# Swapping side chains on a minibinder against RaiA

The target was the ribosome-associated translation inhibitor RaiA from an FCB group bacterium, possibly a single domain of it. The site covered several strands, the adjoining loops and part of a helix.

Target sequence: MKISITARHFSISEETRAYVDNEIKKILKIFDRIISANIILEKIKDYEYETEIIVQAPIKTLTIHEKDEDLIKSVDLAVGKMIRQLKKYKGQFKTKHEKFNDDQ

Starting minibinder, 83 residues: QLSEAEYQAELREAAREFAALAEQLPELVQEFIRKFVKQNGVEEDTPAIERRIIASFAYFKEEGGGTPEEILERMLAALDANQ

In silico complex, binder last:
């Protein structure tokens, strides 16, 4: 599985990169069969940031965008939304025995 | 949770099964590949698309079992539901 974090048109600190990496790990805890996750951070202008997350899951690509005045908040919003979409995705294709694997 | 070695072994077996399926049922596999690429793969190179198809086949095999043909038919149904 591949994870990439890209910042467009600005630089992020090592601390910010580590924060984003930890937040993305929450996505992996929801569904460990994710093929890849690409996280794109963009500074559109002062006090306008966008986080895009592109997850390649089996059969389907999931994409979300969130904007906020604060970079970290845009990441939190994007990760939260992706987690909700991944839970919905898993529910669509679960077999009977997969429903009992919630004990993770 | 699968170890990396267990996951790679799963992928190798899935690749062998998918290749045999492509030999036995070429029209069904071609239909699946066409639909998969249309929905997911326009911007990816061919080896990346193939790896993604194999990873998807392995997932559906592990989660639902069945014969390779049955697995592919569930994958086709999932592609149709995505539209």

All structures and binding changes here came from modelling, and none was measured.

At the start, target loop residue I59 sat among binder F32, F36, S56, F60, M75, A78 and L79. Binder N40, R52 and S56 supplied nearby hydrogen bonds, and binder Y59 lay against target F31, R33 and P58. Each mutant was compared with the parent sequence, meaning the best design up to that point.

## 1. E10D and G64T

The predicted effect of E10D with G64T on binding was neutral. In binder helix 1, the shorter aspartate lost E10's salt bridge to target R33, while T64 found no lasting partner. Binder E62 paired with R33 instead, which may have compensated. Neither swap was kept.

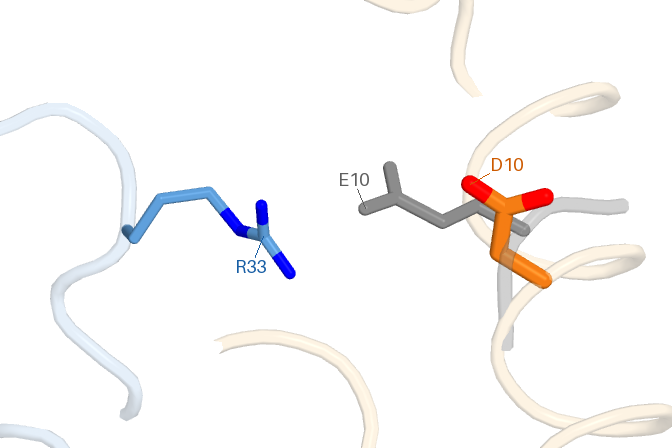
E10D and target R33, with the old side chain gray, the new one orange and the target residue blue. Each close-up shows one of several predicted models, with close polar atoms joined by dashes; the text goes by what most predictions agree on, which may be fewer bonds.

## 2. S56T

With S56T, engagement was expected to be preserved. The helix 3 serine had hydrogen-bonded to the backbone of target I59. Threonine bonded to that of P58 and still touched both residues, so retaining a small hydroxyl side chain apparently sufficed. The parent sequence kept serine.

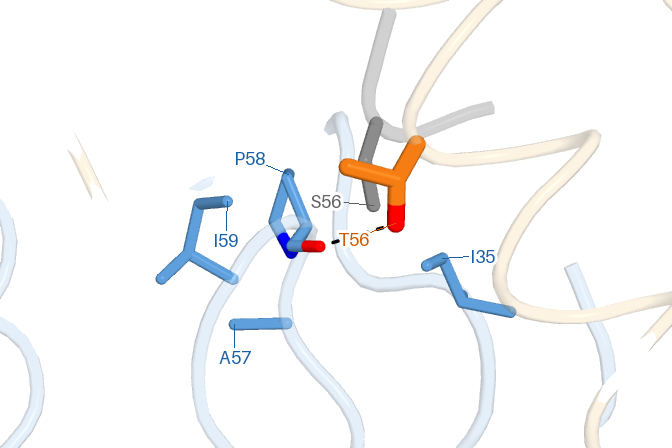
S56T with target I35, A57, P58 and I59.

## 3. E10H, R52F, F60W and L79I

The mutant carrying E10H, R52F, F60W and L79I fell far below the parent sequence in predicted binding and was dropped. It could not be placed reliably on the target. Phenylalanine cannot reproduce binder R52's hydrogen bond to target T61, and F60W and L79I both altered side chains around target I59, but no single swap could be blamed.

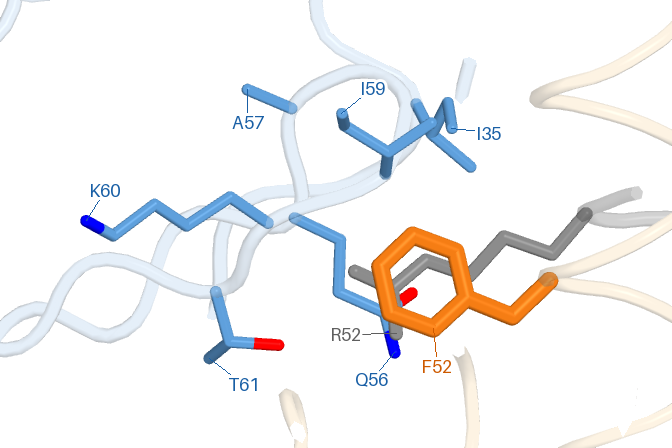
R52F with target I35, Q56, A57, I59, K60 and T61.

## 4. F36M and E62T

F36M with E62T gave a predicted hit comparable to the parent sequence, which stayed unchanged. Methionine, also hydrophobic, took over the helix 2 phenylalanine's contact with target I59. Binder residue 62 only grazed target R33 in either form.

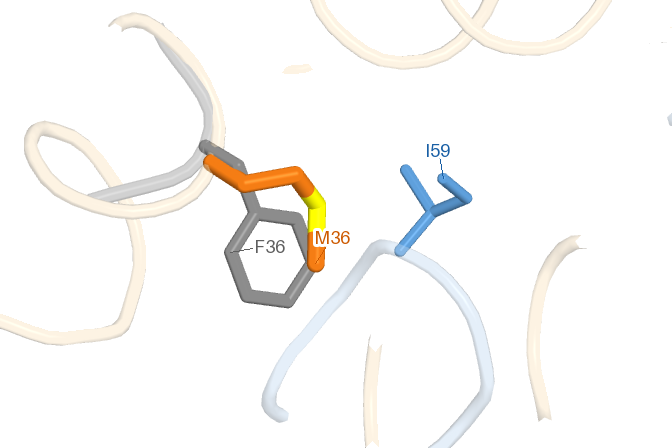
F36M beside target I59.

## 5. R52Q and E62D

For R52Q with E62D, the computed call on binding was favorable. In helix 3, R52 had rested against target Q56 and hydrogen-bonded to T61. Glutamine kept both interactions and added hydrogen bonds to target Q56 and the backbone of A57 and K60. Its amide both donates and accepts, which plausibly suited that exposed backbone.

Binder D62 also formed a salt bridge with target R33, while binder N82 eased away from target K60. Neither swap was tested alone, and both entered the parent sequence.

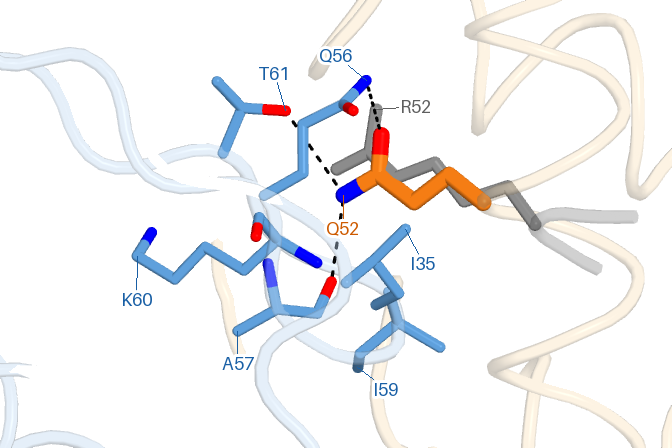
R52Q with target I35, Q56, A57, I59, K60 and T61.

## 6. N40Q and N82H

Taking on N40Q and N82H was predicted to impair engagement. Helix 2's N40 had hydrogen-bonded to the backbone of target I59 and T61, whereas the longer glutamine bonded only to T61. In helix 4, H82 gained contact with target I59, Q92 and F93, including a hydrogen bond to Q92. The lost backbone bonds may have outweighed this, or histidine may have carried its own cost. Both were discarded.

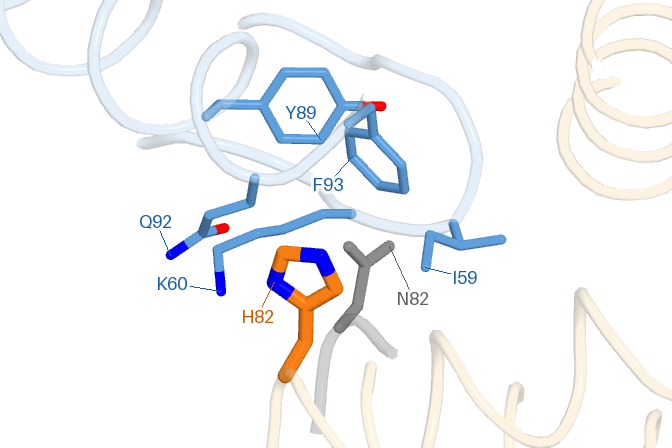
N82H with target I59, K60, Y89, Q92 and F93.

## 7. Y7M and N82H

The binder with Y7M and N82H underperformed the parent sequence in modelled binding and was set aside. Binder residue 7 remained marginal to target R33, while H82 met target K60 and Y89 and hydrogen-bonded to Q92. These contacts did not explain the decline, though a second setback cast suspicion on histidine.

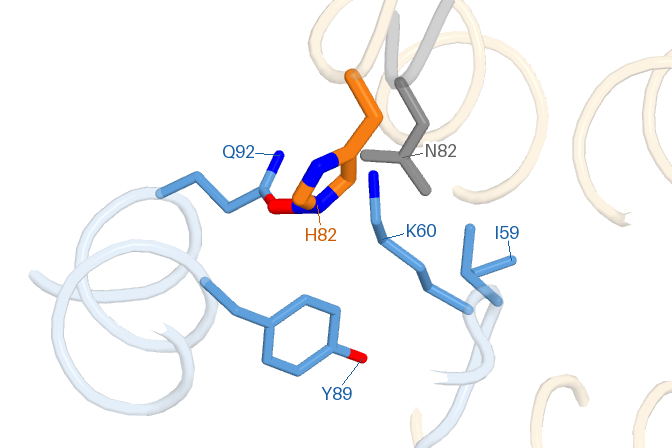
N82H with target I59, K60, Y89 and Q92.

## 8. N82L

N82L gave a stronger predicted hit than the parent sequence. Asparagine had only skimmed target I59 and K60, but leucine settled against I59, Y89, Q92 and F93. A nonpolar side chain probably suited this largely hydrophobic patch between the target's loop and helix. The gain belonged to this swap alone, and it was carried forward.

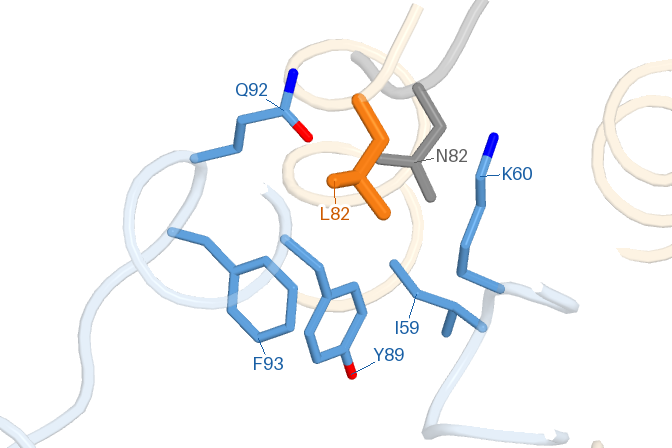
N82L with target I59, K60, Y89, Q92 and F93.

## 9. Q52L, S56F, A78V and A81E

The prediction for Q52L, S56F, A78V and A81E together was strongly unfavorable, and none was kept. No trustworthy bound arrangement emerged. Leucine and phenylalanine lack the polar groups that binder Q52 and S56 had offered the target backbone, and phenylalanine may also have crowded target P58. The helix 4 swaps, near target F93 and Q92, could have contributed too.

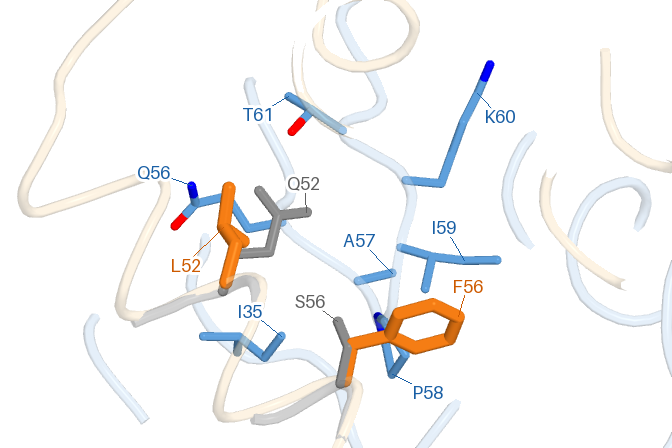
Q52L and S56F laid onto the earlier design's pose, with target I35 and Q56 through T61.

## 10. Q39L and Y59F

With Q39L and Y59F, modelled engagement held about level. Binder L39 reached target K60, where glutamine had made no stable contact, to no evident benefit. In helix 3, F59 retained tyrosine's contacts with target F31, R33, P58 and F93. The parent sequence did not change.

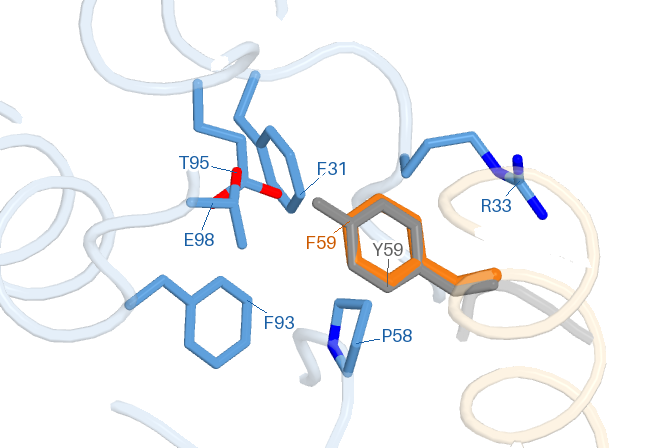
Y59F with target residues including F31, R33, P58 and F93.

## 11. F32Y

The F32Y mutant trailed the parent sequence by a wide margin in predicted binding. Helix 2's F32 had pressed against target I59. Tyrosine hardly reached it, and binder Q52 lost its hydrogen bond to target Q56. The added hydroxyl was probably hard to accommodate in this hydrophobic cluster, and F32 stayed.

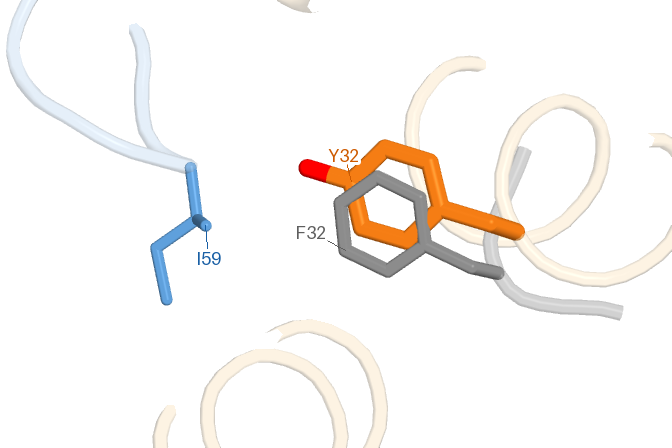
F32Y beside target I59.

## 12. N40S and Y59F

N40S with Y59F made a weaker predicted hit and was rejected. Serine lost binder N40's hydrogen bonds to the backbone of target I59 and T61. Binder F59 lost touch with target F93, as did binder L82 with Y89 and F93. Since mutant 10 had tolerated Y59F, the short serine was the likelier cause.

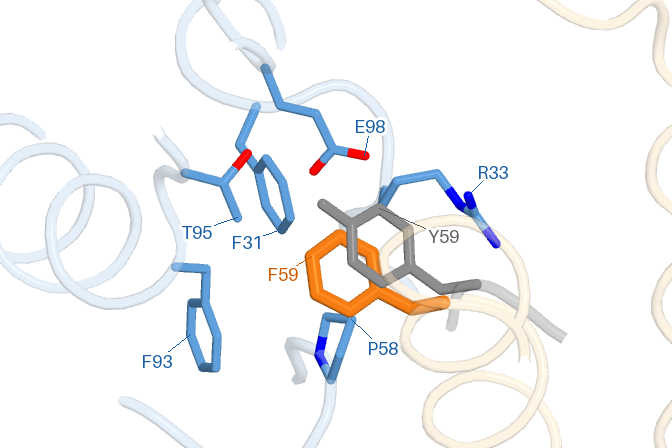
Y59F with target F31, R33, P58, F93, T95 and E98.

## 13. Q52I, A55N, M75A and A78V

The computed verdict on Q52I, A55N, M75A and A78V was sharply unfavorable, and the set was dropped. The binder's placement was too uncertain to assign contacts. Isoleucine removed binder Q52's amide, A55N made a residue facing target I35 polar, and the other swaps reshaped helix 4 near target I59 and F93. Any of these might have mattered.

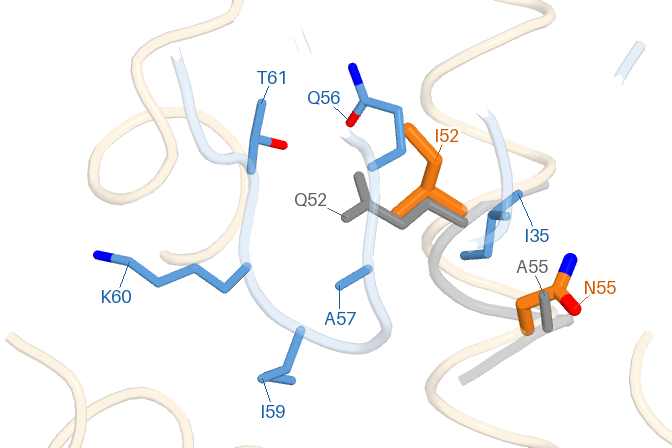
Q52I and A55N with target I35, Q56, A57, I59, K60 and T61.

## 14. Y59F

On its own, Y59F was expected to preserve engagement. The ring still met target F31, R33, P58 and F93, suggesting that the hydroxyl was dispensable and strengthening the case against N40S in mutant 12. The parent sequence retained tyrosine.

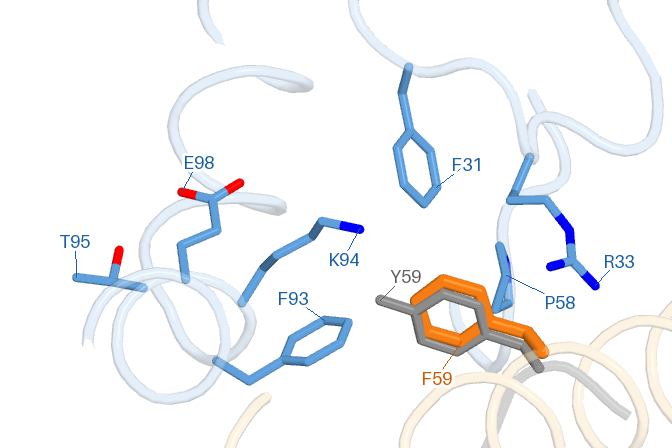
Y59F with target F31, R33, P58, F93, K94, T95 and E98.

## 15. E63L and A78E

Carrying E63L and A78E, the binder greatly underperformed the parent sequence in computed binding. Binder L63 gained contact with target H97, and E78 added a salt bridge to target K96 while staying against F93. However, binder L82 came away from target I59, Y89 and Q92. Replacing a small alanine with a charged side chain may have disrupted that patch, though the swaps were not separated. Neither was kept.

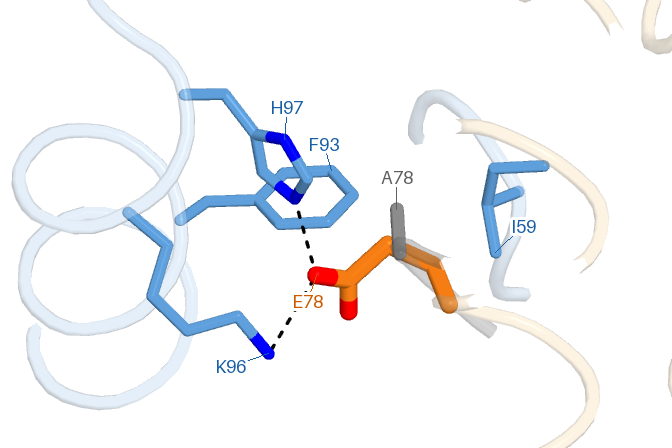
A78E with target I59, F93, K96 and H97.

## 16. K35R, E43R, R51E and Y59F

K35R, E43R, R51E and Y59F together gave a stronger predicted hit. Binder loop residue E43 had lacked a stable partner, whereas arginine formed a salt bridge with target E52 and lay against I54. Along the same loop, binder D45 paired with target R8, T46 met target I54, and P47 met target S36.

Binder residues 35 and 51 still made no lasting target contact, and F59 kept the ring's existing partners. The charge reversal at 43 plausibly drew the loop onto the target's strands, although no mutant isolated it. All four swaps entered the parent sequence.

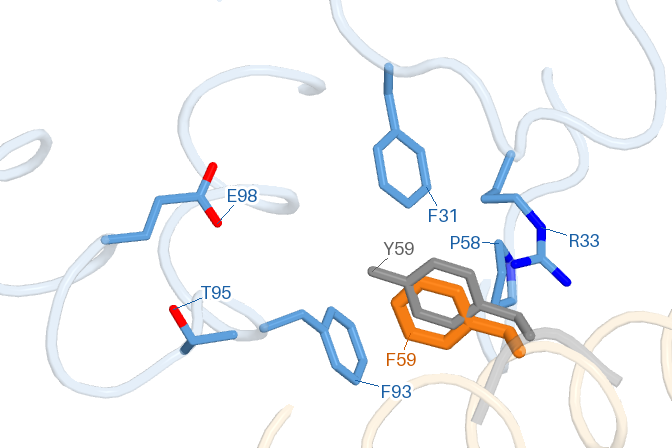
Y59F with target residues including F31, R33, P58 and F93.

## 17. A78E and L82N

For A78E with L82N, the predicted effect was unfavorable, and neither was adopted. Binder E78 again paired with target K96. Binder L82 had contacted target I59, K60, Y89, Q92 and F93, but asparagine held only K60 and lost the backbone hydrogen bond there. The salt bridge apparently could not make up for the lost packing.

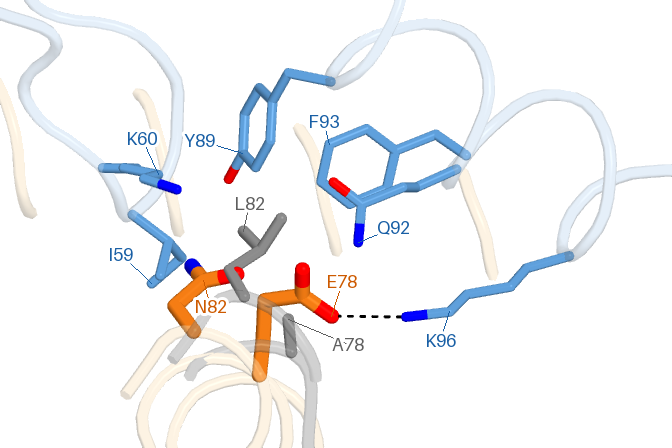
L82N and A78E with target I59, K60, Y89, Q92, F93 and K96.

## The best design and what the predictions favored

Mutant 16 was best overall, carrying K35R, E43R, R51E, R52Q, Y59F, E62D and N82L. Its predicted binding was far better than the starting design's, and its interface was modelled with confidence.

Final sequence: QLSEAEYQAELREAAREFAALAEQLPELVQEFIRRFVKQNGVREDTPAIEEQIIASFAFFKDEGGGTPEEILERMLAALDALQ

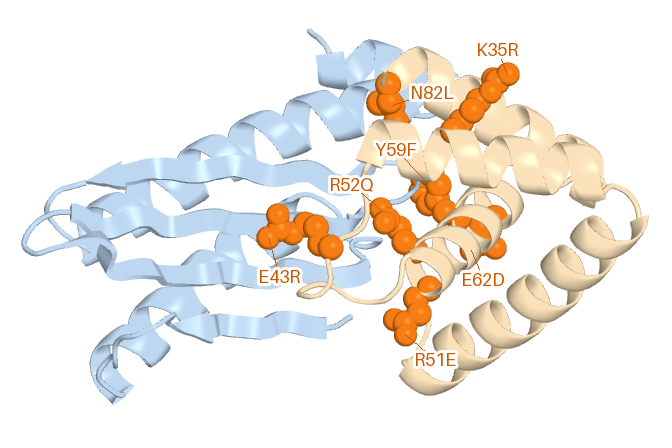
The final complex, with the target pale blue, the binder pale orange and side chains that differ from the start as orange spheres.

The predictions favored a hydrophobic pocket around target I59, built from binder F32, F36, F60, M75, A78 and L79, with leucine at 82 extending it toward target Y89 and F93. Methionine was tolerated at binder position 36, and either tyrosine or phenylalanine at 59.

Beside the pocket, they favored polar side chains able to bond to the target backbone: asparagine at binder 40, glutamine at 52, and serine or threonine at 56. At the edges, the best design matched charges, pairing binder E10 and D62 with target R33, binder R43 with target E52, and binder D45 with target R8.

The clearest swap to avoid was F32Y. The predictions also disfavored mutants with a hydrophobic residue at binder 52, glutamine or serine at 40, glutamate at 78, or histidine at 82, though each came with other swaps. Extra contacts were no guarantee of better predicted binding, especially when backbone hydrogen bonds or packing around target I59 were lost.